# Designing a minibinder against an excisionase family DNA binding domain

How does a small helical protein hold on to a surface that is part helix and part loop? At this site on our target, an excisionase family DNA binding domain from Betaproteobacteria, nonpolar side chains lie among charges and exposed backbone. Covering the nonpolar groups is generally favorable, but polar groups that lose their water need new partners.

Here is the target: MKSITSEMEYLSTRQSAKILQVSLGTVQKMVELGELIAWKTRGGHRRILASSLEQQLQRRKRAMRQKTTQNCIAMGIFRRSENSEELLQSIQDWQLKVEMEVAVDSLEGLMKTVSIAPDLIFLDALIPPVEQVHIIHYLSKNKDTQRIPILVDEGFIKLHPGVVTLADENNGNRPQLTECIKKELENGLIDLNPLIIGYPATNPDLDTNLQGSRLELLEPLFIEALARKCA

And here is the starting binder: SELEEYLELLKKGGSKEGIYALMTMFFEIKNSKKVSEKLKKKADELIEIAQAMLEKGITPKGAEEFLEKVEELLEEIEKEEQ

Modelled complex:
């Protein structure tokens, strides 16, 4: 379905009611409550900001999804689509019911996370570390996504502890020494962000089922993330 | 007392948080080397019941039976440890 609006365009009250499938009175009530942004022209006609209407349609779509399904919705951000295939196959055999959306681009992943509001995010270890830092930073600071748990490679967490702690960007530009942060964590001086959960990137046994062994560990980690989301 | 907190949440209308937290515990039991295969099978059954409750909703009678089975499992684990 195409977007019916673009930014900086506006609609009449009648057009908005038709698009939202509600009465004219309901549109006026939504304007009064601040749910739709509107103003009056010199001629007294009411103009409704199209982007505010699009936001209401997205909220309705999100609410409709919650009403019709009880399954967990996961957002998987992967380096390549091939990297998602084994996880998607493994999920079909899990006792936990998960519907996973896949993005193969960091920007696509961020945009989809905001639009679908998943219950958790899986971040592929093969994504370059600089991109992983940017993804985690954005999602952890954005009001719409900061409560969504993120599953992150254990190796990445060990190398980038400053991104995964609750310390407020390490208090005004303190030098970021990985050993210092690890010591502060061990001594209870700072805390890990409870919404970031580490997963093993590789099985240390180099058997033919290396990926399979890692995938078996992910189901309980997904469940743990979901338990933390509701806190 | 952590179990009591989760059970209280479940009784207040069956929050998804409480069910997921109990499922985390069941997976820890299922994967434990210290737990007998008999009790691992009981943990596996509870995982299935929990997932069904997430899909179909929580009824007061279903929640009561679920909690009873959880308490039985924990008591049996304590007996086997000693």
């Amino acid at each position: 379905m195409k977007s019916i609006t673009s930014e900086m365009e506006y609609l009449s009250t009648r057009q908005s009611a038709k698009i939202l499938q509600v009465s004219l009175g309901t549109v006026q009530k939504m304007v009064e409550l601040g749910e739709l942004i509107a103003w009056k022209t010199r001629g007294g006609h009411r103009r409704i900001l199209a982007s505010s209407l699009e936001q209401q349609l997205q909220r309705r779509k999100r609410a409709m999804r919650q009403k019709t399904t009880q399954n967990c919705i996961a957002m998987g951000i992967f380096r390549r689509s091939e990297n998602s295939e084994e996880l998607l196959q493994s999920i079909q055999d899990w006792q936990l019911k998960v519907e996973m959306e896949v993005a193969v681009d960091s920007l696509e992943g961020l945009m989809k996370t905001v639009s679908i509001a998943p219950d958790l995010i899986f971040l592929d270890a093969l994504i370059p570390p600089v991109e992983q830092v940017h993804i985690i930073h954005y999602l952890s600071k954005n009001k719409d996504t900061q409560r969504i748990p993120i599953l992150v490679d254990e190796g990445f967490i060990k190398l980038h502890p400053g991104v995964v702690t609750l310390a407020d960007e390490n208090n005004g530009n303190r030098p970021q020494l990985t050993e210092c942060i690890k010591k502060e964590l061990e001594n209870g001086l700072i805390d890990l962000n409870p919404l970031i959960i580490g997963y093993p990137a590789t099985n240390p046994d180099l058997d033919t089922n290396l990926q399979g062994s890692r995938l078996e560990l992910l189901e309980p980690l997904f469940i743990e993330a979901l338990a933390r989301k509701c806190a | 007392s952590e179990l009591e907190e989760y059970l209280e949440l479940l009784k207040k209308g069956g929050s998804k948080e409480g069910i997921y937290a109990l499922m985390t515990m069941f997976f820890e039991i299922k994967n434990s080397k210290k737990v007998s295969e008999k009790l691992k099978k009981k943990a596996d059954e509870l995982i299935e019941i929990a997932q069904a409750m997430l899909e179909k909703g929580i009824t007061p009678k279903g929640a009561e039976e679920f909690l009873e089975k959880v308490e039985e499992l924990l008591e049996e684990i304590e007996k086997e440890e000693q």

Every structure is computed rather than measured, so take each effect on binding as a prediction.

At the outset, the binder's second helix lays Tyr20, Met23 and Phe27 against the target helix around Ile223, while its third helix meets the target loop from Gln95 to Lys97. We compare each candidate with the parent sequence, meaning the best design so far.

1. We begin with Met23Ile, and predicted affinity decreases sharply. In the parent sequence, Met23 rests against the target's Ile223; with isoleucine, the binder cannot be placed reliably. A side chain that branches near the backbone may fit this spot less well than flexible methionine.

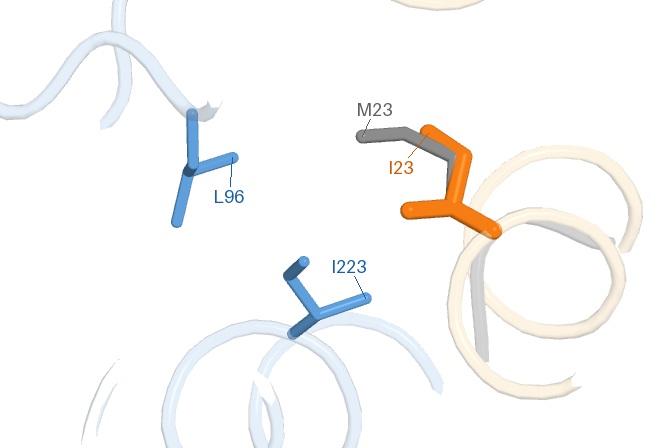
Met23Ile, overlaid on the parent's pose near target Leu96 and Ile223, with the old side chain in gray, the new in orange and target residues in blue. Dashes in these pictures mark polar contacts in a single prediction; the description keeps to bonds found in a majority of the models.

2. With Lys16Arg, Phe27Met and Glu48Asp together, the modelled interaction gets stronger. Lys16 hydrogen bonds to target Gln70, and arginine bonds to that residue's backbone. Met27 keeps phenylalanine's contacts with target Glu219 and Ile223 but gives up Pro220, and Asp48 still bonds to target Gln95. We cannot credit any one mutation, and all three enter the parent sequence.

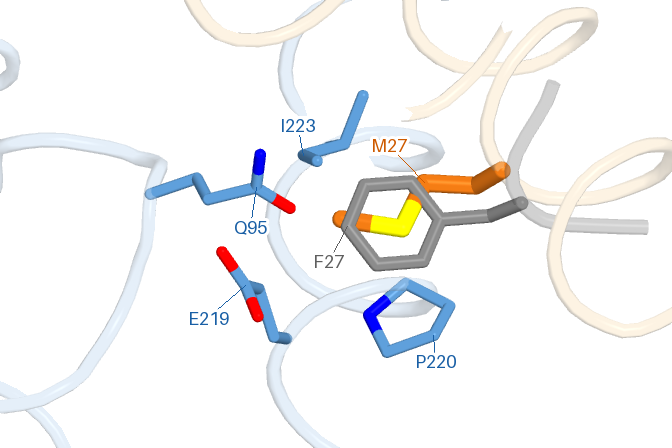
Phe27Met beside target Gln95, Glu219, Pro220 and Ile223.

3. Glu55Val, in the third helix, is predicted to be harmful. Glutamate only grazes target Thr69, Asn71 and Lys97, whereas valine, in a shifted pose, lies against target Leu226 and bonds through its backbone to Lys229. The binder's Arg16 leaves target Gln70 for backbone around Ala227. The new contacts apparently do not make up for the old arrangement.

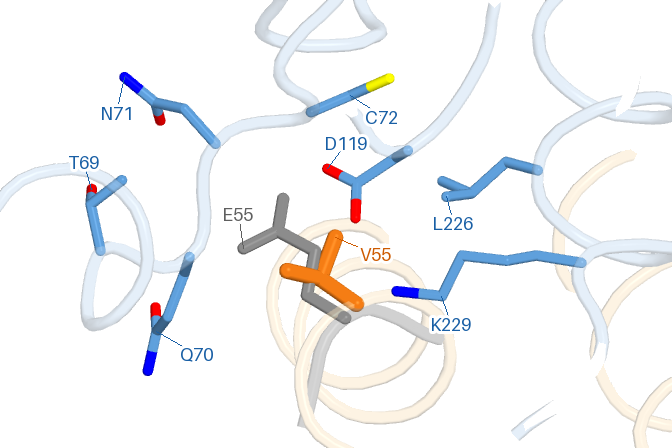
Glu55Val, with the old binder overlaid on the new pose, near target Thr69, Asn71, Leu226 and Lys229.

4. Next comes Ala21Val, in the second helix, and predicted affinity increases. Either side chain only brushes target Ala227, but the binder's Thr24 now meets target Ile223, while its Tyr20 loses target Leu96. Perhaps the added bulk adjusts how the helix sits. We carry Val21 forward.

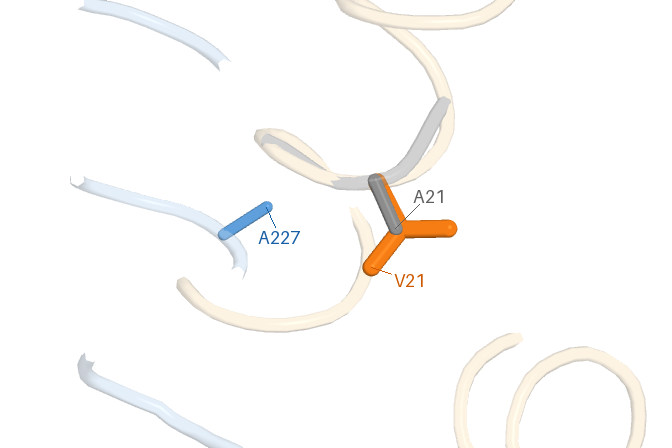
Ala21Val near target Ala227, with the old binder overlaid on the new pose.

5. Ile77Val leaves predicted affinity about the same. The pose moves, but neither side chain at this fourth-helix position keeps in contact with the target. The parent sequence stands.

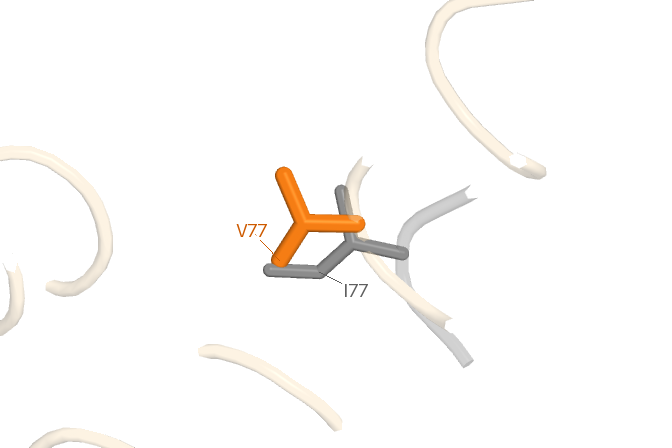
Ile77Val, with no target residue close enough to draw.

6. For the candidate combining Tyr6Gln, Tyr20Leu and Ile47Phe, predicted affinity is lower. Position 6 loses a faint contact, while Leu20 adds target Ile223 and Phe47 adds target Leu96 and Ile223. Meanwhile, the binder's Met23 and Thr24 come off Ile223, and its Arg16 loses the bond to target Gln70. The newcomers may displace better contacts, though we cannot assign blame individually.

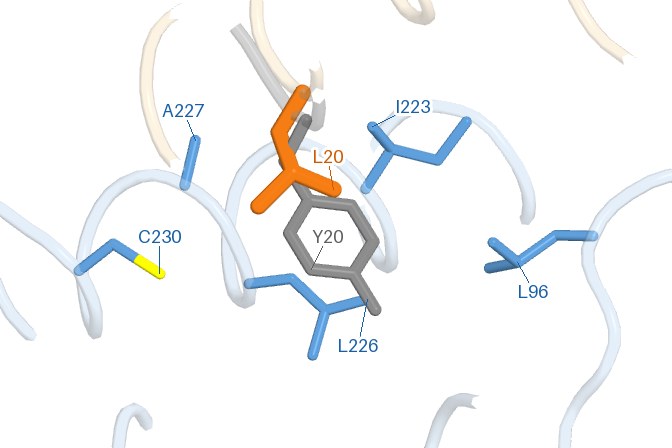
Tyr20Leu among target Leu96, Ile223, Leu226 and Ala227.

7. Gln51Asn makes the modelled interaction much weaker. From the third helix, glutamine lies along target Leu96 and Lys97 and hydrogen bonds to the Lys97 backbone. Asparagine bonds to the target's Gln95 backbone instead, without that packing, and the binder's Arg16 loses its bond too. Both side chains are amides, so reach probably matters.

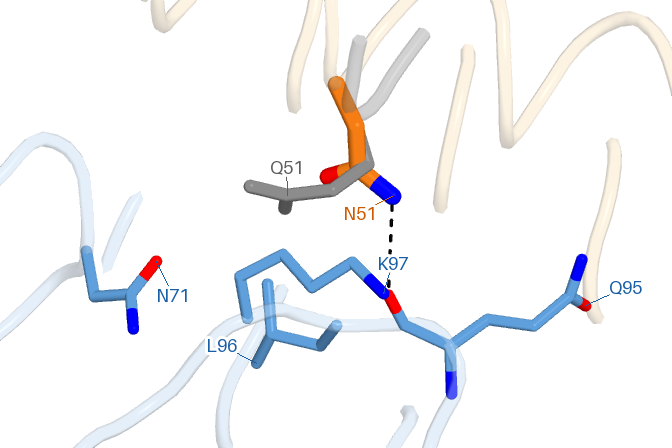
Gln51Asn beside target Asn71, Gln95, Leu96 and Lys97.

8. Glu55Asp is predicted to be harmless, with no clear gain. Where glutamate only skims the target loops, aspartate touches target Lys97 and forms a salt bridge with it. An exposed ion pair may earn little more than it costs in lost hydration. We keep Glu55.

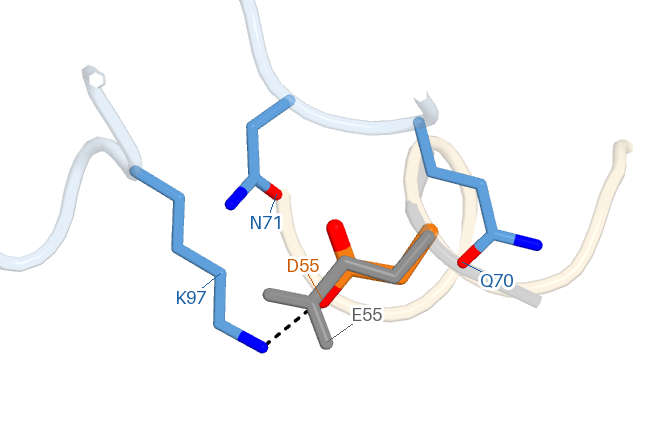
Glu55Asp near target Gln70, Asn71 and Lys97.

9. With Leu10Ile, predicted affinity is higher. Neither residue at this first-helix position makes lasting contact with the target, so the contacts do not explain the gain. Ile10 joins the parent sequence.

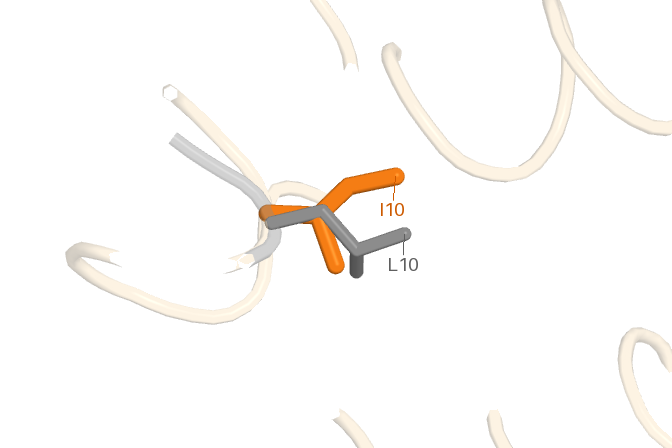
Leu10Ile, with no target residue within drawing range.

10. Now we combine Glu17Lys, Met25Leu and Ile77Val, and predicted affinity is essentially unchanged. Position 17, in the second helix, trades contact with target Cys230 for hydrogen bonds to the backbone of Ala227 and Lys229. The binder's Gln51 loses a bond to target Asn71, and positions 25 and 77 stay off the interface. This candidate is set aside.

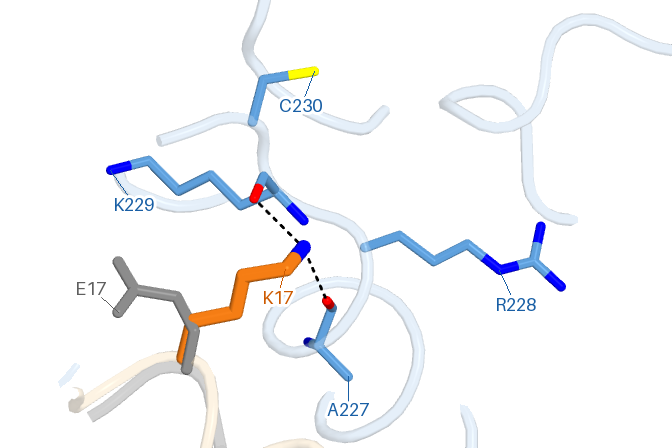
Glu17Lys beside target Ala227, Arg228, Lys229 and Cys230.

11. Asp48Gln, Gln51Tyr and Glu55Asn together weaken the modelled interaction. In a shifted pose, Tyr51 reaches target Glu219 and Ile223 but lacks glutamine's bond to the Lys97 backbone. Asn55 bonds to the backbone of target Gln95, yet binder positions 30, 44 and 48 all lose bonds to that residue. Disrupting this polar network is a plausible cost.

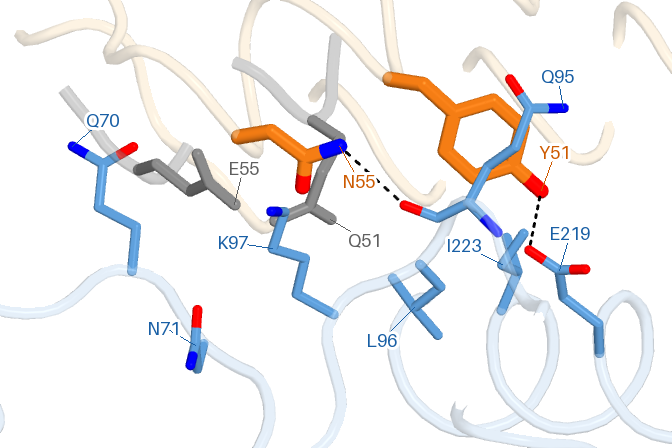
Gln51Tyr and Glu55Asn among target Gln95, Leu96, Lys97, Glu219 and Ile223.

12. Glu17Lys alone makes no appreciable difference to predicted affinity. Again, bonds to the target backbone at Ala227 and Lys229 replace the Cys230 contact, and the binder's Gln51 lets go of target Asn71. Gains and losses may cancel, and the parent sequence stays.

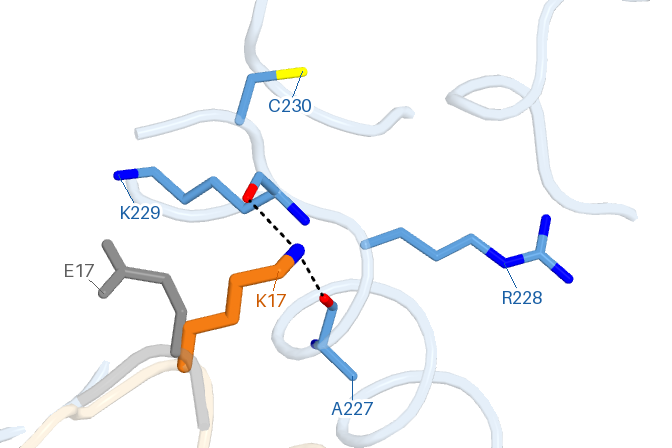
Glu17Lys with the target stretch from Ala227 to Cys230.

13. The combination of Gly13Ser, Glu17Lys and Ile77Val is predicted to be helpful. Position 17 exchanges target Cys230 for a bond to the Ala227 backbone, and the binder's Gln51 again loses target Asn71. Positions 13 and 77 have no lasting target contact before or after. It is tempting to credit Ser13, since the others are neutral separately, but we never see it alone. All three go forward.

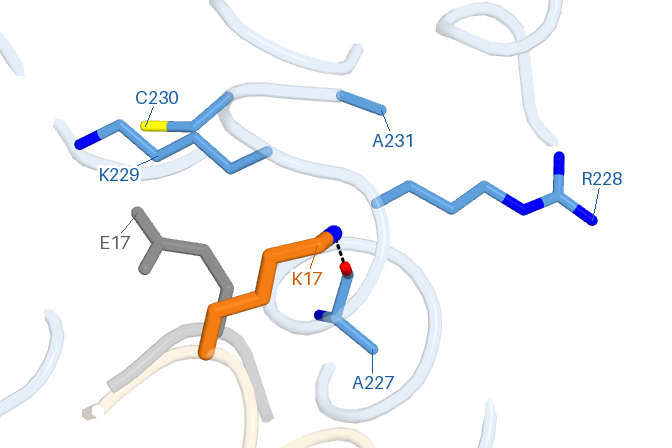
Glu17Lys with the target stretch from Ala227 to Ala231.

14. With Lys17Arg, predicted affinity decreases. Arginine keeps the bond to the target's Ala227 backbone and adds packing against Ala227, Cys230 and Ala231. These contacts do not account for the decline, and they remind us that touching more of the target need not help.

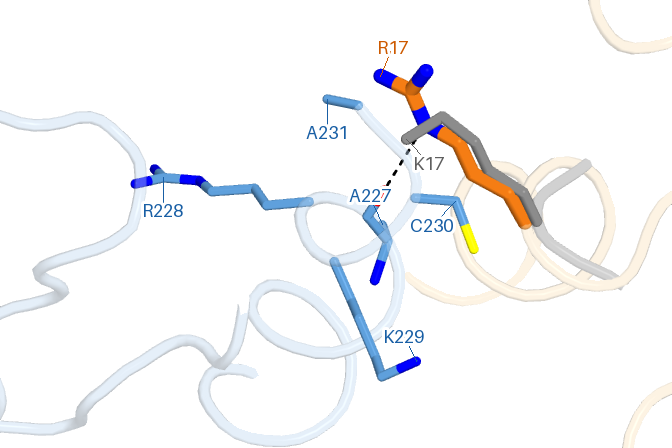
Lys17Arg near target Ala227, Cys230 and Ala231.

15. When Arg16Lys, Lys17Gly and Thr24Asp arrive together, predicted affinity is far lower. The parent residues bond to the target backbone at Gln70 and Ala227 and touch Ile223, respectively; this candidate has no dependable binding geometry. Glycine may loosen the helix, and aspartate would put a charge beside a nonpolar side chain, but we cannot separate the effects.

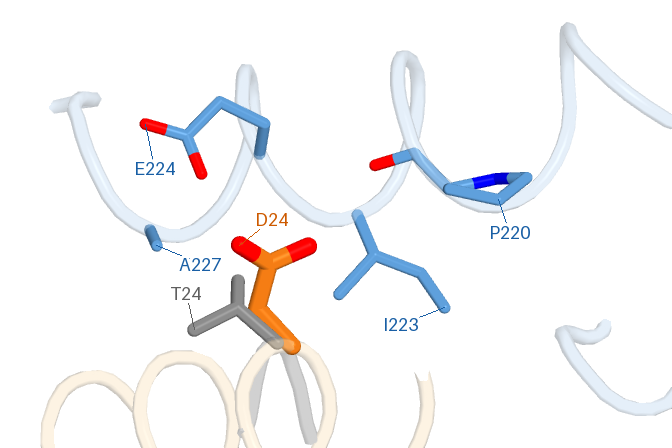
Thr24Asp, overlaid on the parent's pose, near target Pro220, Ile223, Glu224 and Ala227.

16. Tyr20Gln is predicted to be very harmful. Tyrosine covers target Leu226 and Ala227, and with glutamine the binder's placement becomes uncertain. A polar amide is presumably a poor substitute for a broad ring on this nonpolar patch.

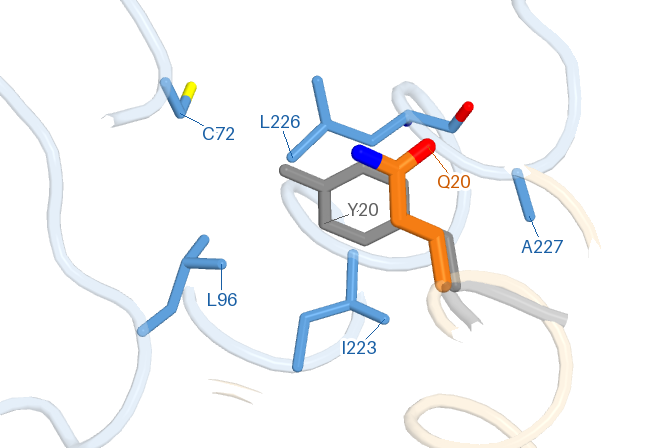
Tyr20Gln, overlaid on the parent's pose, near target Leu96, Ile223, Leu226 and Ala227.

17. Glu55Lys reverses a charge, and the modelled interaction gets much weaker. Both residues only skim the target, but the binder shifts: its Lys17 loses target Ala227, its Thr24 loses target Ile223, and its Gln51 no longer rests on target Lys97. Since aspartate is tolerated here and valine is not, a negative charge near Lys97 may help position the binder.

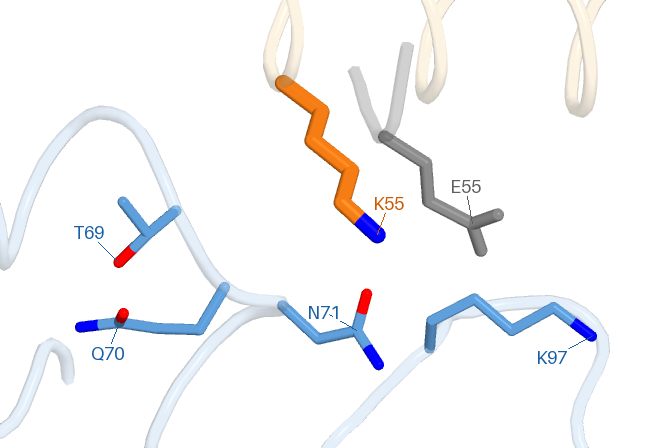
Glu55Lys near target Thr69, Gln70, Asn71 and Lys97.

The best design is candidate 13, with a confidently modelled interface and much higher predicted affinity than the start. It carries Leu10Ile, Gly13Ser, Lys16Arg, Glu17Lys, Ala21Val, Phe27Met, Glu48Asp and Ile77Val.

Here is its sequence: SELEEYLELIKKSGSRKGIYVLMTMFMEIKNSKKVSEKLKKKADELIDIAQAMLEKGITPKGAEEFLEKVEELLEEVEKEEQ

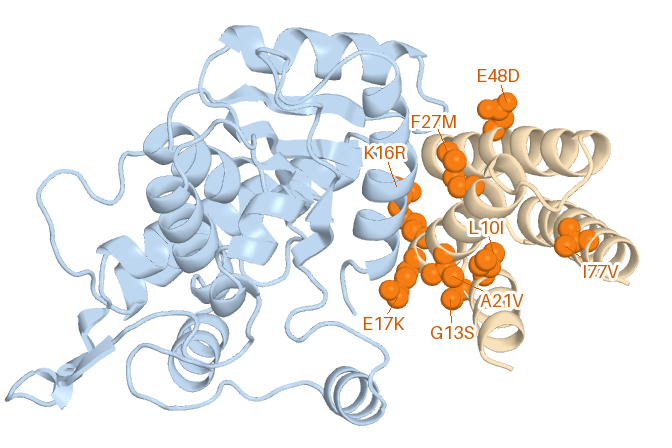
The final complex, with the target in pale blue, the binder in pale orange and side chains that differ from the start as orange spheres.

So what does this target want? Against its helix, from Glu219 to Ala227, the predictions favor an uncharged binder face: tyrosine at 20, methionine at 23 and 27, and threonine at 24. At its Gln95, they favor hydrogen bonds from binder Lys30, Asp44 and Asp48, with Ile47 alongside. They also favor a glutamine at binder position 51, long enough to reach the target's Lys97 backbone.

Around the binder's rim, the favored design has Arg16 and Lys17 bonding to target backbone, and an acid at 55. Its Ile10 and Val21 are predicted to help with little or no direct contact. The predictions argue against isoleucine at 23, a polar amide at 20, a shorter side chain at 51, arginine at 17, and valine or lysine at 55. More broadly, they discourage new contacts that come at the expense of the packing on target Ile223 or the bonds to target Gln95.